# Side-chain replacements in a minibinder for a Spo0E family phosphatase

The target is an aspartyl-phosphate phosphatase Spo0E family protein from *Paenibacillus oralis*.

Target sequence: MAMLIEKKQERNITIDSNRAESLRQQFTTLQKEMVNLGMELGLSHPSVIRISQELDEVHNQMLRARV

Starting binder: MIEKLIELIIELQEELEEVPKSEKYSRAKEFYNMFSSFEKKFKENPEEYFKDEEILEDLITAAFRFKKAAEKGASIEELDRIIDFEMKEIKSAQ

Modelled complex:
């Protein structure tokens, strides 16, 4: 029985190395956006703070994915 | 680009020294000493120590994340997790 096509129904799929790598890439992307906007708008700008909160959330997800 | 990154570092260093006033942030001392050391090296030899924008971006990220968490009254455990994560990033960038 091939489960590959049905893999989309496995919503709570176990976190694996691809998830960890994806989270690290998300962190790096958000970091660059935050710093670039900080240089352009200032670190107190609401958009910069919002990105920093997204960055914090990605770090929290990385912590949950690893032990 | 470099000049703007340095302006952000100076701004953050000044703000960061005012945020952690209590001993519950004792590990922040190590972080602040490292940050101050980079700022000192920049003032003395800016072209020599800060040619790589990645290190400056990592320093800015570390300081900003820590400052915002401390201002919100984050627990010592949360601040330690931020410091541990960011210190590894900065060390690997050197």
């Amino acid at each position: 029985m091939a489960m590959l096509i049905e893999k989309k129904q496995e919503r709570n799929i176990t976190i694996d190395s691809n998830r960890a790598e994806s989270l690290r890439q998300q962190f790096t992307t958000l970091q660059k956006e935050m710093v670039n906007l900080g240089m352009e708008l200032g670190l107190s700008h609401p958009s910069v703070i919002r990105i920093s909160q997204e960055l914090d959330e990605v770090h929290n997800q990385m912590l949950r994915a690893r032990v | 680009m470099i000049e703007k990154l340095i302006e952000l570092i100076i701004e953050l260093q000044e703000e960061l020294e005012e945020v952690p006033k209590s001993e519950k942030y004792s590990r922040a001392k190590e972080f602040y000493n490292m940050f101050s050391s980079f700022e000192k090296k920049f003032k003395e030899n800016p072209e020599e120590y800060f040619k790589d924008e990645e290190i400056l971006e990592d320093l800015i990220t570390a300081a900003f994340r820590f400052k915002k968490a401390a201002e919100k009254g984050a627990s010592i455990e949360e601040l330690d997790r931020i410091i541990d994560f960011e210190m590894k990033e900065i060390k690997s960038a050197q």

All structures and binding effects described here are computed, and none is measured.

## Step 1

The starting binder, our first baseline, receives glutamine in place of Leu8 and asparagine in place of Phe64. Leu8 rests on target Gly38, Met39 and Leu43, and Phe64 on target Met34, Leu43, Val48 and Ser52.

The prediction is that this variant will lose much of its affinity. No reliable complex emerges, plausibly because polar amides cover this greasy surface poorly. The baseline stands.

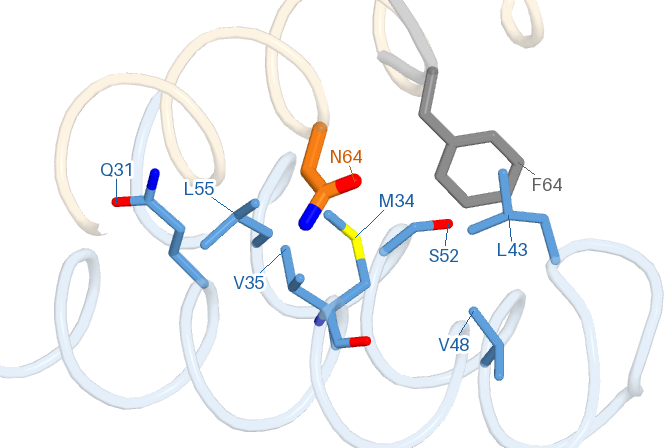
Asparagine in place of Phe64, overlaid on the baseline pose near target Met34, Leu43 and Val48, with the old side chain gray, the new one orange and target residues blue. In every panel, a dashed line is a polar contact in that particular model; some don't hold up in repeat predictions, and the text doesn't count them.

## Step 2

Glutamine goes in place of Phe85, which lies against target Phe27, His59 and Met62, and leucine in place of Glu86, which grazes target Phe27.

Predicted affinity is far lower than the baseline's, and the pair is dropped. The binder's position becomes uncertain. Losing the aromatic ring is the likelier cause, since Glu86 makes little contact.

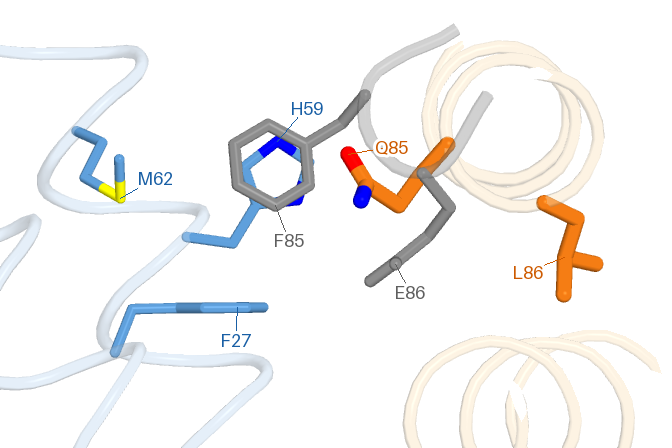
Glutamine and leucine in place of Phe85 and Glu86, overlaid on the baseline pose near target Phe27, His59 and Met62.

## Step 3

The binder takes arginine in place of Lys4, which leans on target Met39, and lysine in place of Glu86, at the edge of target Phe27.

Checked in silico, this looks like a wash, so the baseline stays. Arg4 keeps the Met39 contact and hydrogen-bonds to that residue's backbone. Binder Glu57 gains a backbone hydrogen bond with target Gln31, and binder Lys68 a salt bridge to target Asp56. Such polar bonds may barely repay the cost of shedding water.

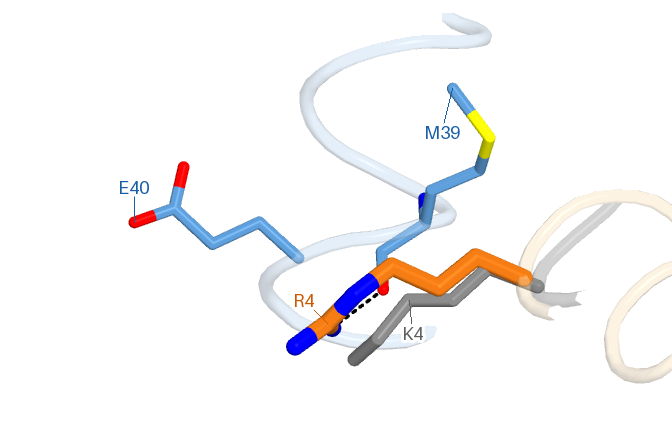
Arginine in place of Lys4, beside target Met39 and Glu40.

## Step 4

This step puts valine in place of Lys4 and methionine in place of both Leu8 and Phe85. Lys4 and Leu8 meet target Met39, while Phe85 covers target Phe27, His59 and Met62.

With these replacements, the modelled binder holds the target far less firmly, and they are discarded. No dependable docking is found. Flexible methionine may substitute poorly for a flat ring, though any of the replacements could contribute.

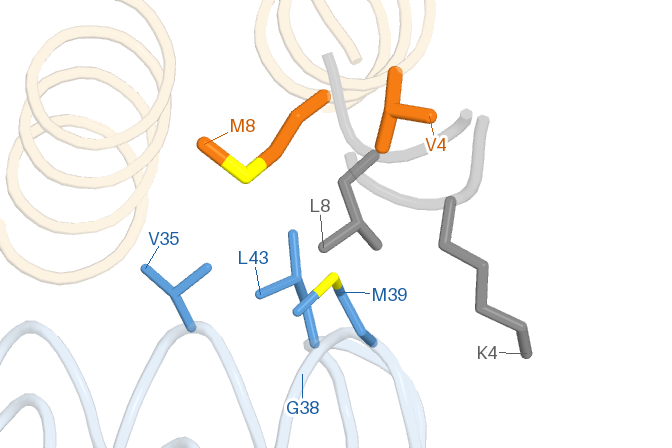
Methionine and valine in place of Leu8 and Lys4, overlaid on the baseline pose near target Met39 and Leu43.

## Step 5

Helix 4 receives glutamine in place of Glu57, lysine in place of Arg65 and glutamate in place of Lys72. Glu57 pairs with target Lys32 and touches target Val35. Arg65 forms a salt bridge with target Asp56 and hydrogen-bonds to target His59. Lys72 has no lasting contact.

By prediction, the variant binds far less strongly, leaving the baseline unchanged. Its placement is unreliable. Lysine keeps arginine's charge but may fail to span both partners, and glutamine cannot form a salt bridge.

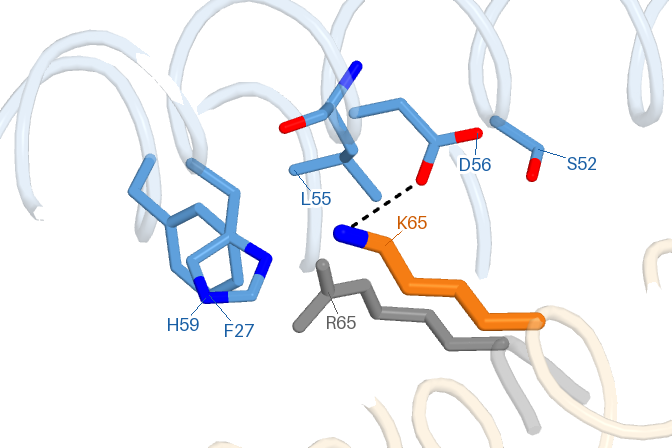
Lysine in place of Arg65, near target Asp56 and His59.

## Step 6

Helix 5 takes lysine in place of Arg81, tyrosine in place of Phe85 and asparagine in place of Glu86. Phe85 sits on target Phe27, His59 and Met62. Arg81 only brushes target His59 and Leu63, as Glu86 does target Phe27.

This variant is expected to lose affinity and is not kept. Tyr85 retains the ring's partners, Lys81 settles against target Leu63, and Asn86 stays peripheral. The contacts do not explain the loss, though burying a hydroxyl could be costly.

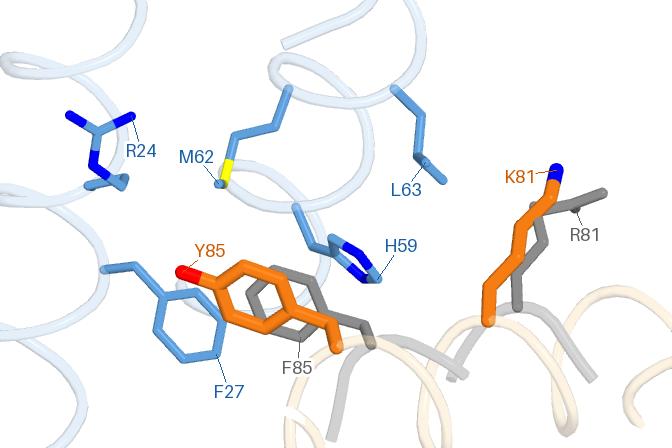
Tyrosine and lysine in place of Phe85 and Arg81, near target Phe27, His59, Met62 and Leu63.

## Step 7

Tyrosine goes in place of Lys4, beside target Met39, and glutamine in place of Thr61, which fits against target Gln31 and Met34 and hydrogen-bonds to the former.

Computed affinity is far below that of the baseline, which stays. No clear binding arrangement results. Glutamine may be too long for threonine's space, although the tyrosine could also be responsible.

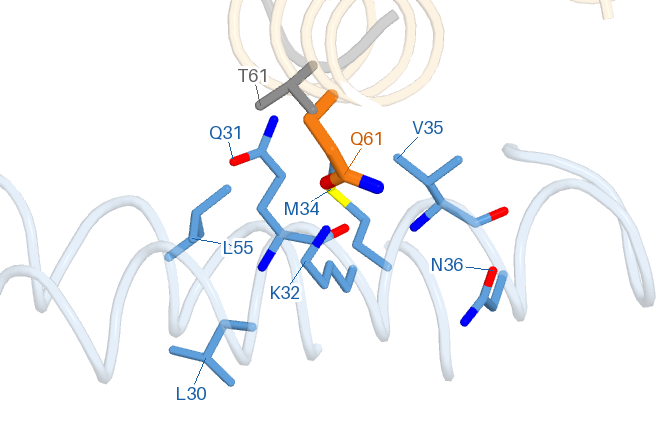
Glutamine in place of Thr61, overlaid on the baseline pose near target Gln31 and Met34.

## Step 8

The binder receives alanine in place of Leu5, which presses on target Met39, and lysine in place of Asp58, which hydrogen-bonds to target Gln31.

In silico this looks like an upgrade, and it becomes the baseline. Ala5 and Lys58 only skim the old partners, while binder Lys68 gains a salt bridge to target Asp56. That bridge also appears in step 3 without benefit, so the contacts leave the gain largely unexplained.

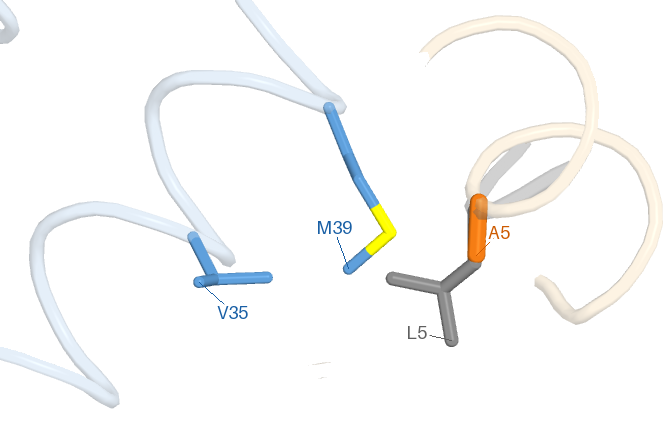
Alanine in place of Leu5, near target Val35 and Met39.

## Step 9

Phenylalanine goes in place of binder Glu39, which has no steady target contact, and aspartate in place of Lys68, which hydrogen-bonds to target Ser52 and pairs with target Asp56.

With this pair, the modelled binder holds the target about as firmly, and the baseline is retained. Phe39 finds no partner, and Asp68 sits near the like charge of target Asp56. New packing, by binder Glu11 on target Leu43 and binder Arg65 on target Phe27, may compensate. The Lys68 bridge appears dispensable.

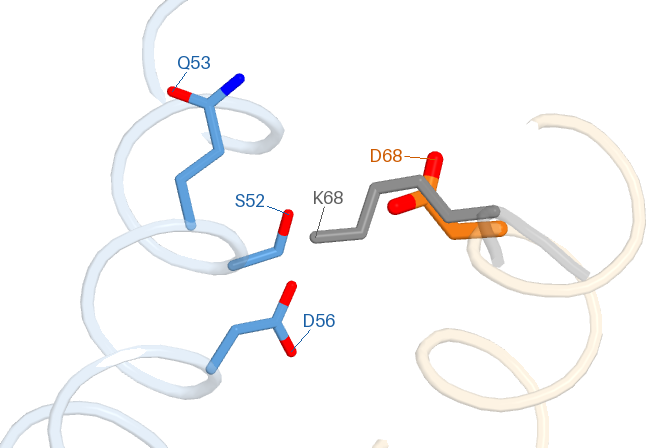
Aspartate in place of Lys68, near target Ser52, Gln53 and Asp56.

## Step 10

The replacements are tyrosine in place of Leu12, proline in place of Arg65 and threonine in place of Phe85. Leu12 touches target Leu43, Arg65 engages target Asp56 and His59, and Phe85 covers the patch around target Phe27.

The variant probably binds far less strongly, by computation, and is rejected. It has no trustworthy placement. Proline may distort helix 4, and threonine is likely too small to stand in for a ring.

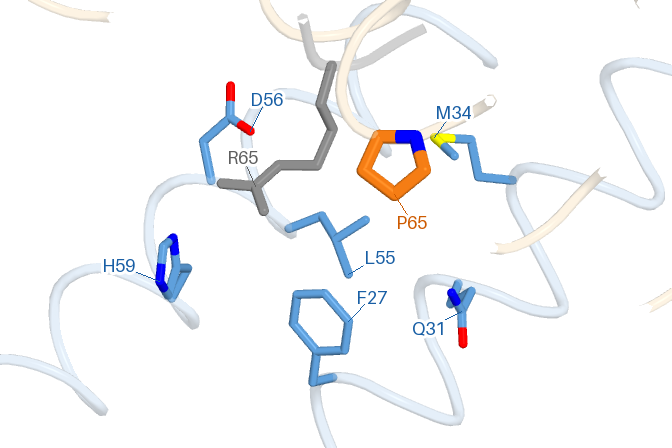
Proline in place of Arg65, overlaid on the baseline pose near target Asp56 and His59.

## Step 11

The binder takes isoleucine in place of Met1, tyrosine in place of Glu57 and histidine in place of Arg65. Met1 touches target Met39, while Glu57 and Arg65 pair with target Lys32 and Asp56, respectively.

The variant is predicted to lose a great deal of affinity, so the baseline remains. Its docking is unresolved, perhaps because tyrosine and mostly neutral histidine cannot sustain those salt bridges.

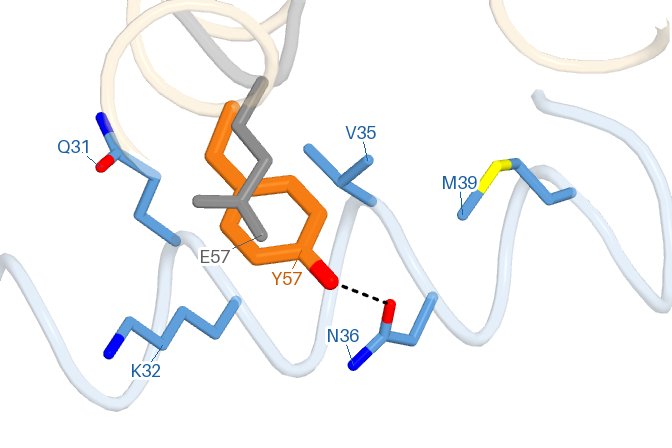
Tyrosine in place of Glu57, near target Lys32 and Val35.

## Step 12

This step puts tryptophan in place of Lys4, threonine in place of Lys68 and glutamine in place of Phe85. Lys4 contacts target Met39, Lys68 target Ser52 and Asp56, and Phe85 target Phe27, His59 and Met62.

Against the baseline, predicted affinity is much lower, and nothing is kept. No convincing complex forms. Since position 68 tolerates change in step 9, suspicion falls on Gln85, shared with step 2, or on the bulky tryptophan.

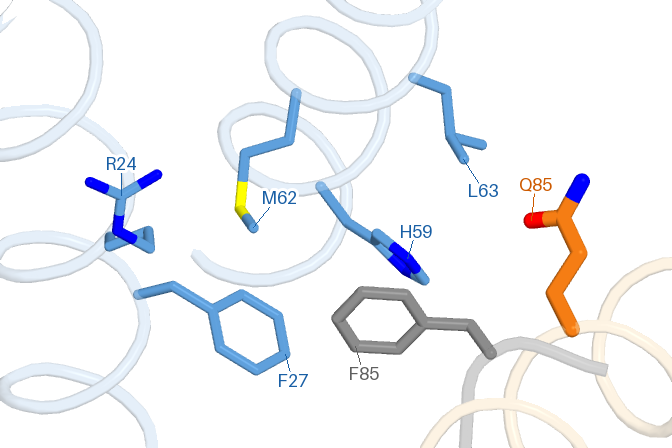
Glutamine in place of Phe85, near target Phe27, His59 and Met62.

## Step 13

Tyrosine goes in place of Leu12, aspartate in place of Glu57 and glutamine in place of Thr61. Leu12 meets target Leu43, Glu57 target Lys32 and Val35, and Thr61 target Gln31 and Met34.

Checked in silico, this looks like a large downgrade and is set aside. The binder cannot be placed with confidence. Tyr12 and Gln61 each recur from an earlier large loss, suggesting crowding, but neither is tested alone.

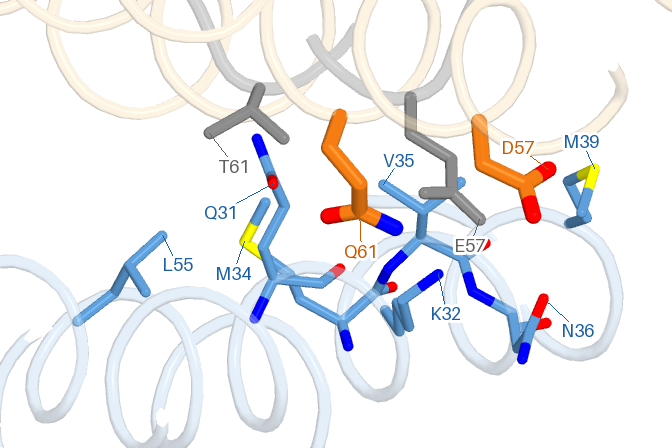
Glutamine and aspartate in place of Thr61 and Glu57, overlaid on the baseline pose near target Gln31, Lys32 and Met34.

## Step 14

The binder receives arginine in place of both Ala5 and Leu8, and phenylalanine in place of its Glu39. Ala5 grazes target Met39, Leu8 covers target Gly38, Met39 and Leu43, and Glu39 has no steady partner.

With these replacements, the binder is predicted to hold the target more firmly, and it becomes the baseline. Both arginines lie against target Met39, and Arg5 hydrogen-bonds to target Asn36. Contacts shift along helix 1: binder Met1 and Lys4 release target Met39, Leu12 gains target Gly38 and Met39, and Glu15 reaches target Leu43.

Arginine may suit this site because its stem can cover methionine while its tip reaches polar groups or water. Phe39 still makes no steady contact, so it is a less likely contributor.

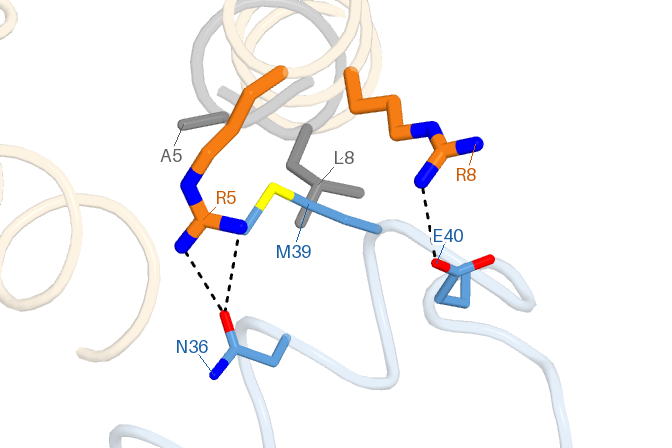
Arginines in place of Leu8 and Ala5, with the old binder overlaid on the new pose near target Asn36, Met39 and Glu40.

## Step 15

Arginine goes in place of Lys72, which brushes target Gln53, and serine in place of Arg81, which brushes target His59 and Leu63.

The modelled variant probably binds about as strongly, and the baseline stays. Arg72 grazes target Asp56, and Ser81 keeps the old light contacts, so both positions seem peripheral. Elsewhere, binder Arg8 gains target Glu40 and Gly42, and binder Ile60 gains target Met39, while Leu12 and Glu15 lose their contacts added in step 14.

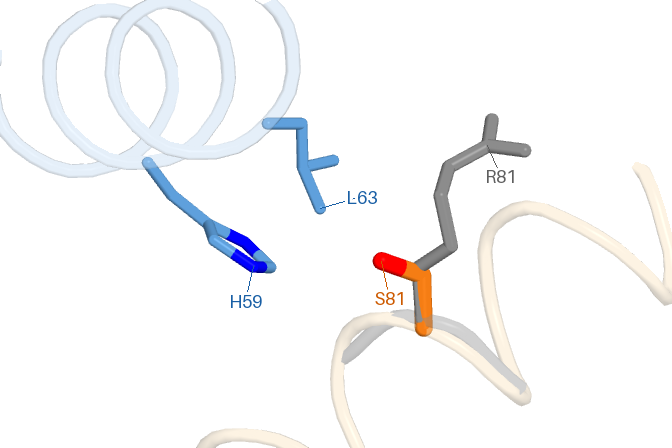
Serine in place of Arg81, near target His59 and Leu63.

## Step 16

The binder takes valine in place of Ser36, leucine in place of Phe66 and serine in place of Arg81. Ser36 and Phe66 lack steady target contacts, and Arg81 skims target His59 and Leu63.

The variant is expected to keep roughly the baseline's affinity and is not adopted. Contacts are essentially unchanged, consistent with positions outside the heart of the interface.

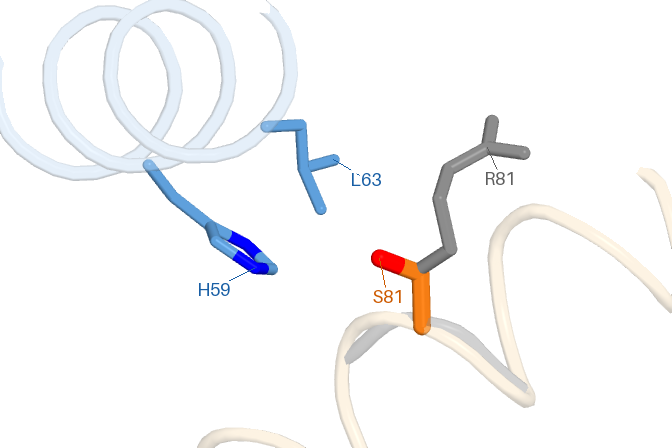
Serine in place of Arg81, beside target His59 and Leu63.

## Step 17

The replacements are isoleucine in place of Leu12, asparagine in place of Glu57 and phenylalanine in place of Lys72. Leu12 covers target Gly38, Met39 and Leu43, Glu57 now touches only target Val35, and Lys72 grazes target Gln53.

Computed affinity is lower than the baseline's, so they are dropped. Ile12 loses target Gly38, Asn57 keeps target Val35, and Phe72 skims target Ile49 and Gln53. Binder Arg5 loses its hydrogen bond, and binder Glu15 leaves target Leu43. Isoleucine's branch near the backbone may unsettle the seating of helix 1, though its effect is not isolated.

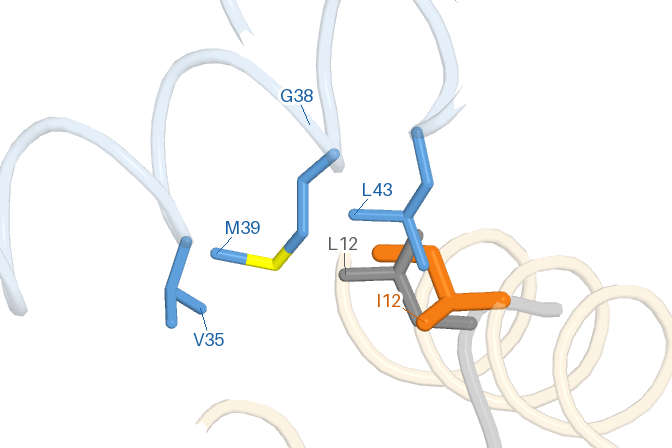
Isoleucine in place of Leu12, near target Gly38, Met39 and Leu43.

## Step 18

Methionine goes in place of Arg8, valine in place of Ile9 and lysine in place of Ile82. Arg8 rests on target Met39, Ile9 just reaches it, and Ile82 grazes target His59.

In silico this looks like a downgrade, and the baseline holds. Met8 covers target Gly38, Met39 and Leu43, and Lys82 pairs with target Asp56. However, Val9 loses contact, as does binder Glu15, and binder Leu12 leaves target Gly38 and Met39. The shift seen in step 14 seems partly undone, which may outweigh the new contacts.

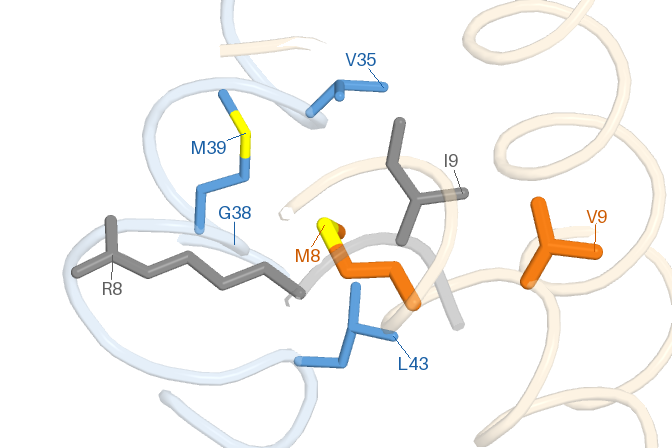
Methionine and valine in place of Arg8 and Ile9, with the old binder overlaid on the new pose near target Gly38, Met39 and Leu43.

## Step 19

Helix 4 takes leucine in place of Glu57, which touches target Val35, and asparagine in place of Arg65, which engages target Phe27, Asp56 and His59.

By prediction, this variant binds far less strongly, and it is discarded. Leu57 spreads over target Gln31, Lys32 and Val35, but Asn65 has no lasting partner, and binder Phe85 leaves target Met62. Asparagine probably lacks the reach and charge this site favors.

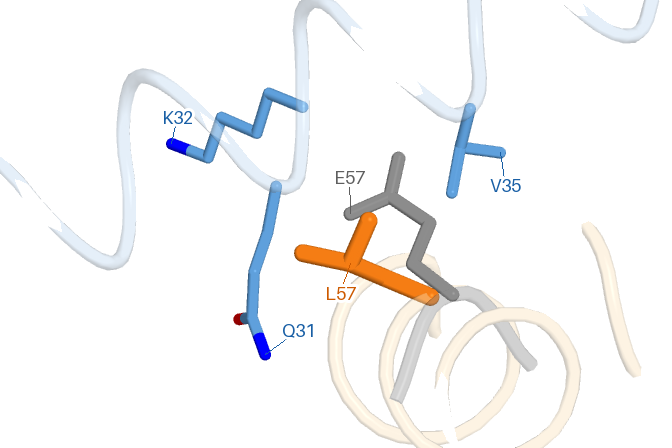
Leucine in place of Glu57, near target Gln31, Lys32 and Val35.

## What the target wants from a binder

The best design comes from step 14. It differs from the start by Arg5, Arg8, Phe39 and Lys58, and is predicted to bind far better, through a confidently modelled interface.

Final binder: MIEKRIERIIELQEELEEVPKSEKYSRAKEFYNMFSSFFKKFKENPEEYFKDEEILEKLITAAFRFKKAAEKGASIEELDRIIDFEMKEIKSAQ

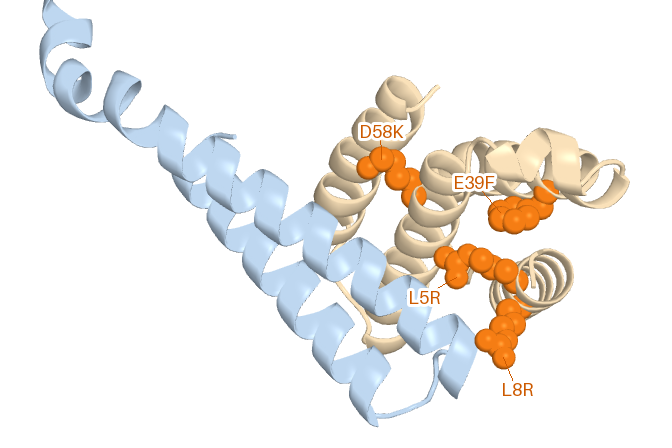
The final complex, with the target pale blue, the binder pale orange and side chains that differ from the start as orange spheres.

The predictions favor phenylalanine at binder position 64, against target Met34, Leu43 and Val48, and at 85, against target Phe27, His59 and Met62. They also favor compact threonine at 61, beside target Gln31 and Met34, and arginine at 65, spanning target Asp56 and His59. Every variant altering these residues or Glu57 fares worse, though always alongside other replacements. Binder Glu89 pairs with target Arg24, but its importance is untested.

On helix 1, the favored combination is arginine at 5 and 8 over target Met39, with leucine at 12 extending to target Leu43. Binder positions 36, 39, 66, 68, 72 and 81 appear more tolerant.

The predictions argue against polar substitutes for the phenylalanines at 64 and 85, shorter side chains at 65, and bulkier ones at 12 or 61. They favor preserving the existing fit over simply adding salt bridges, which can appear without any expected gain in affinity.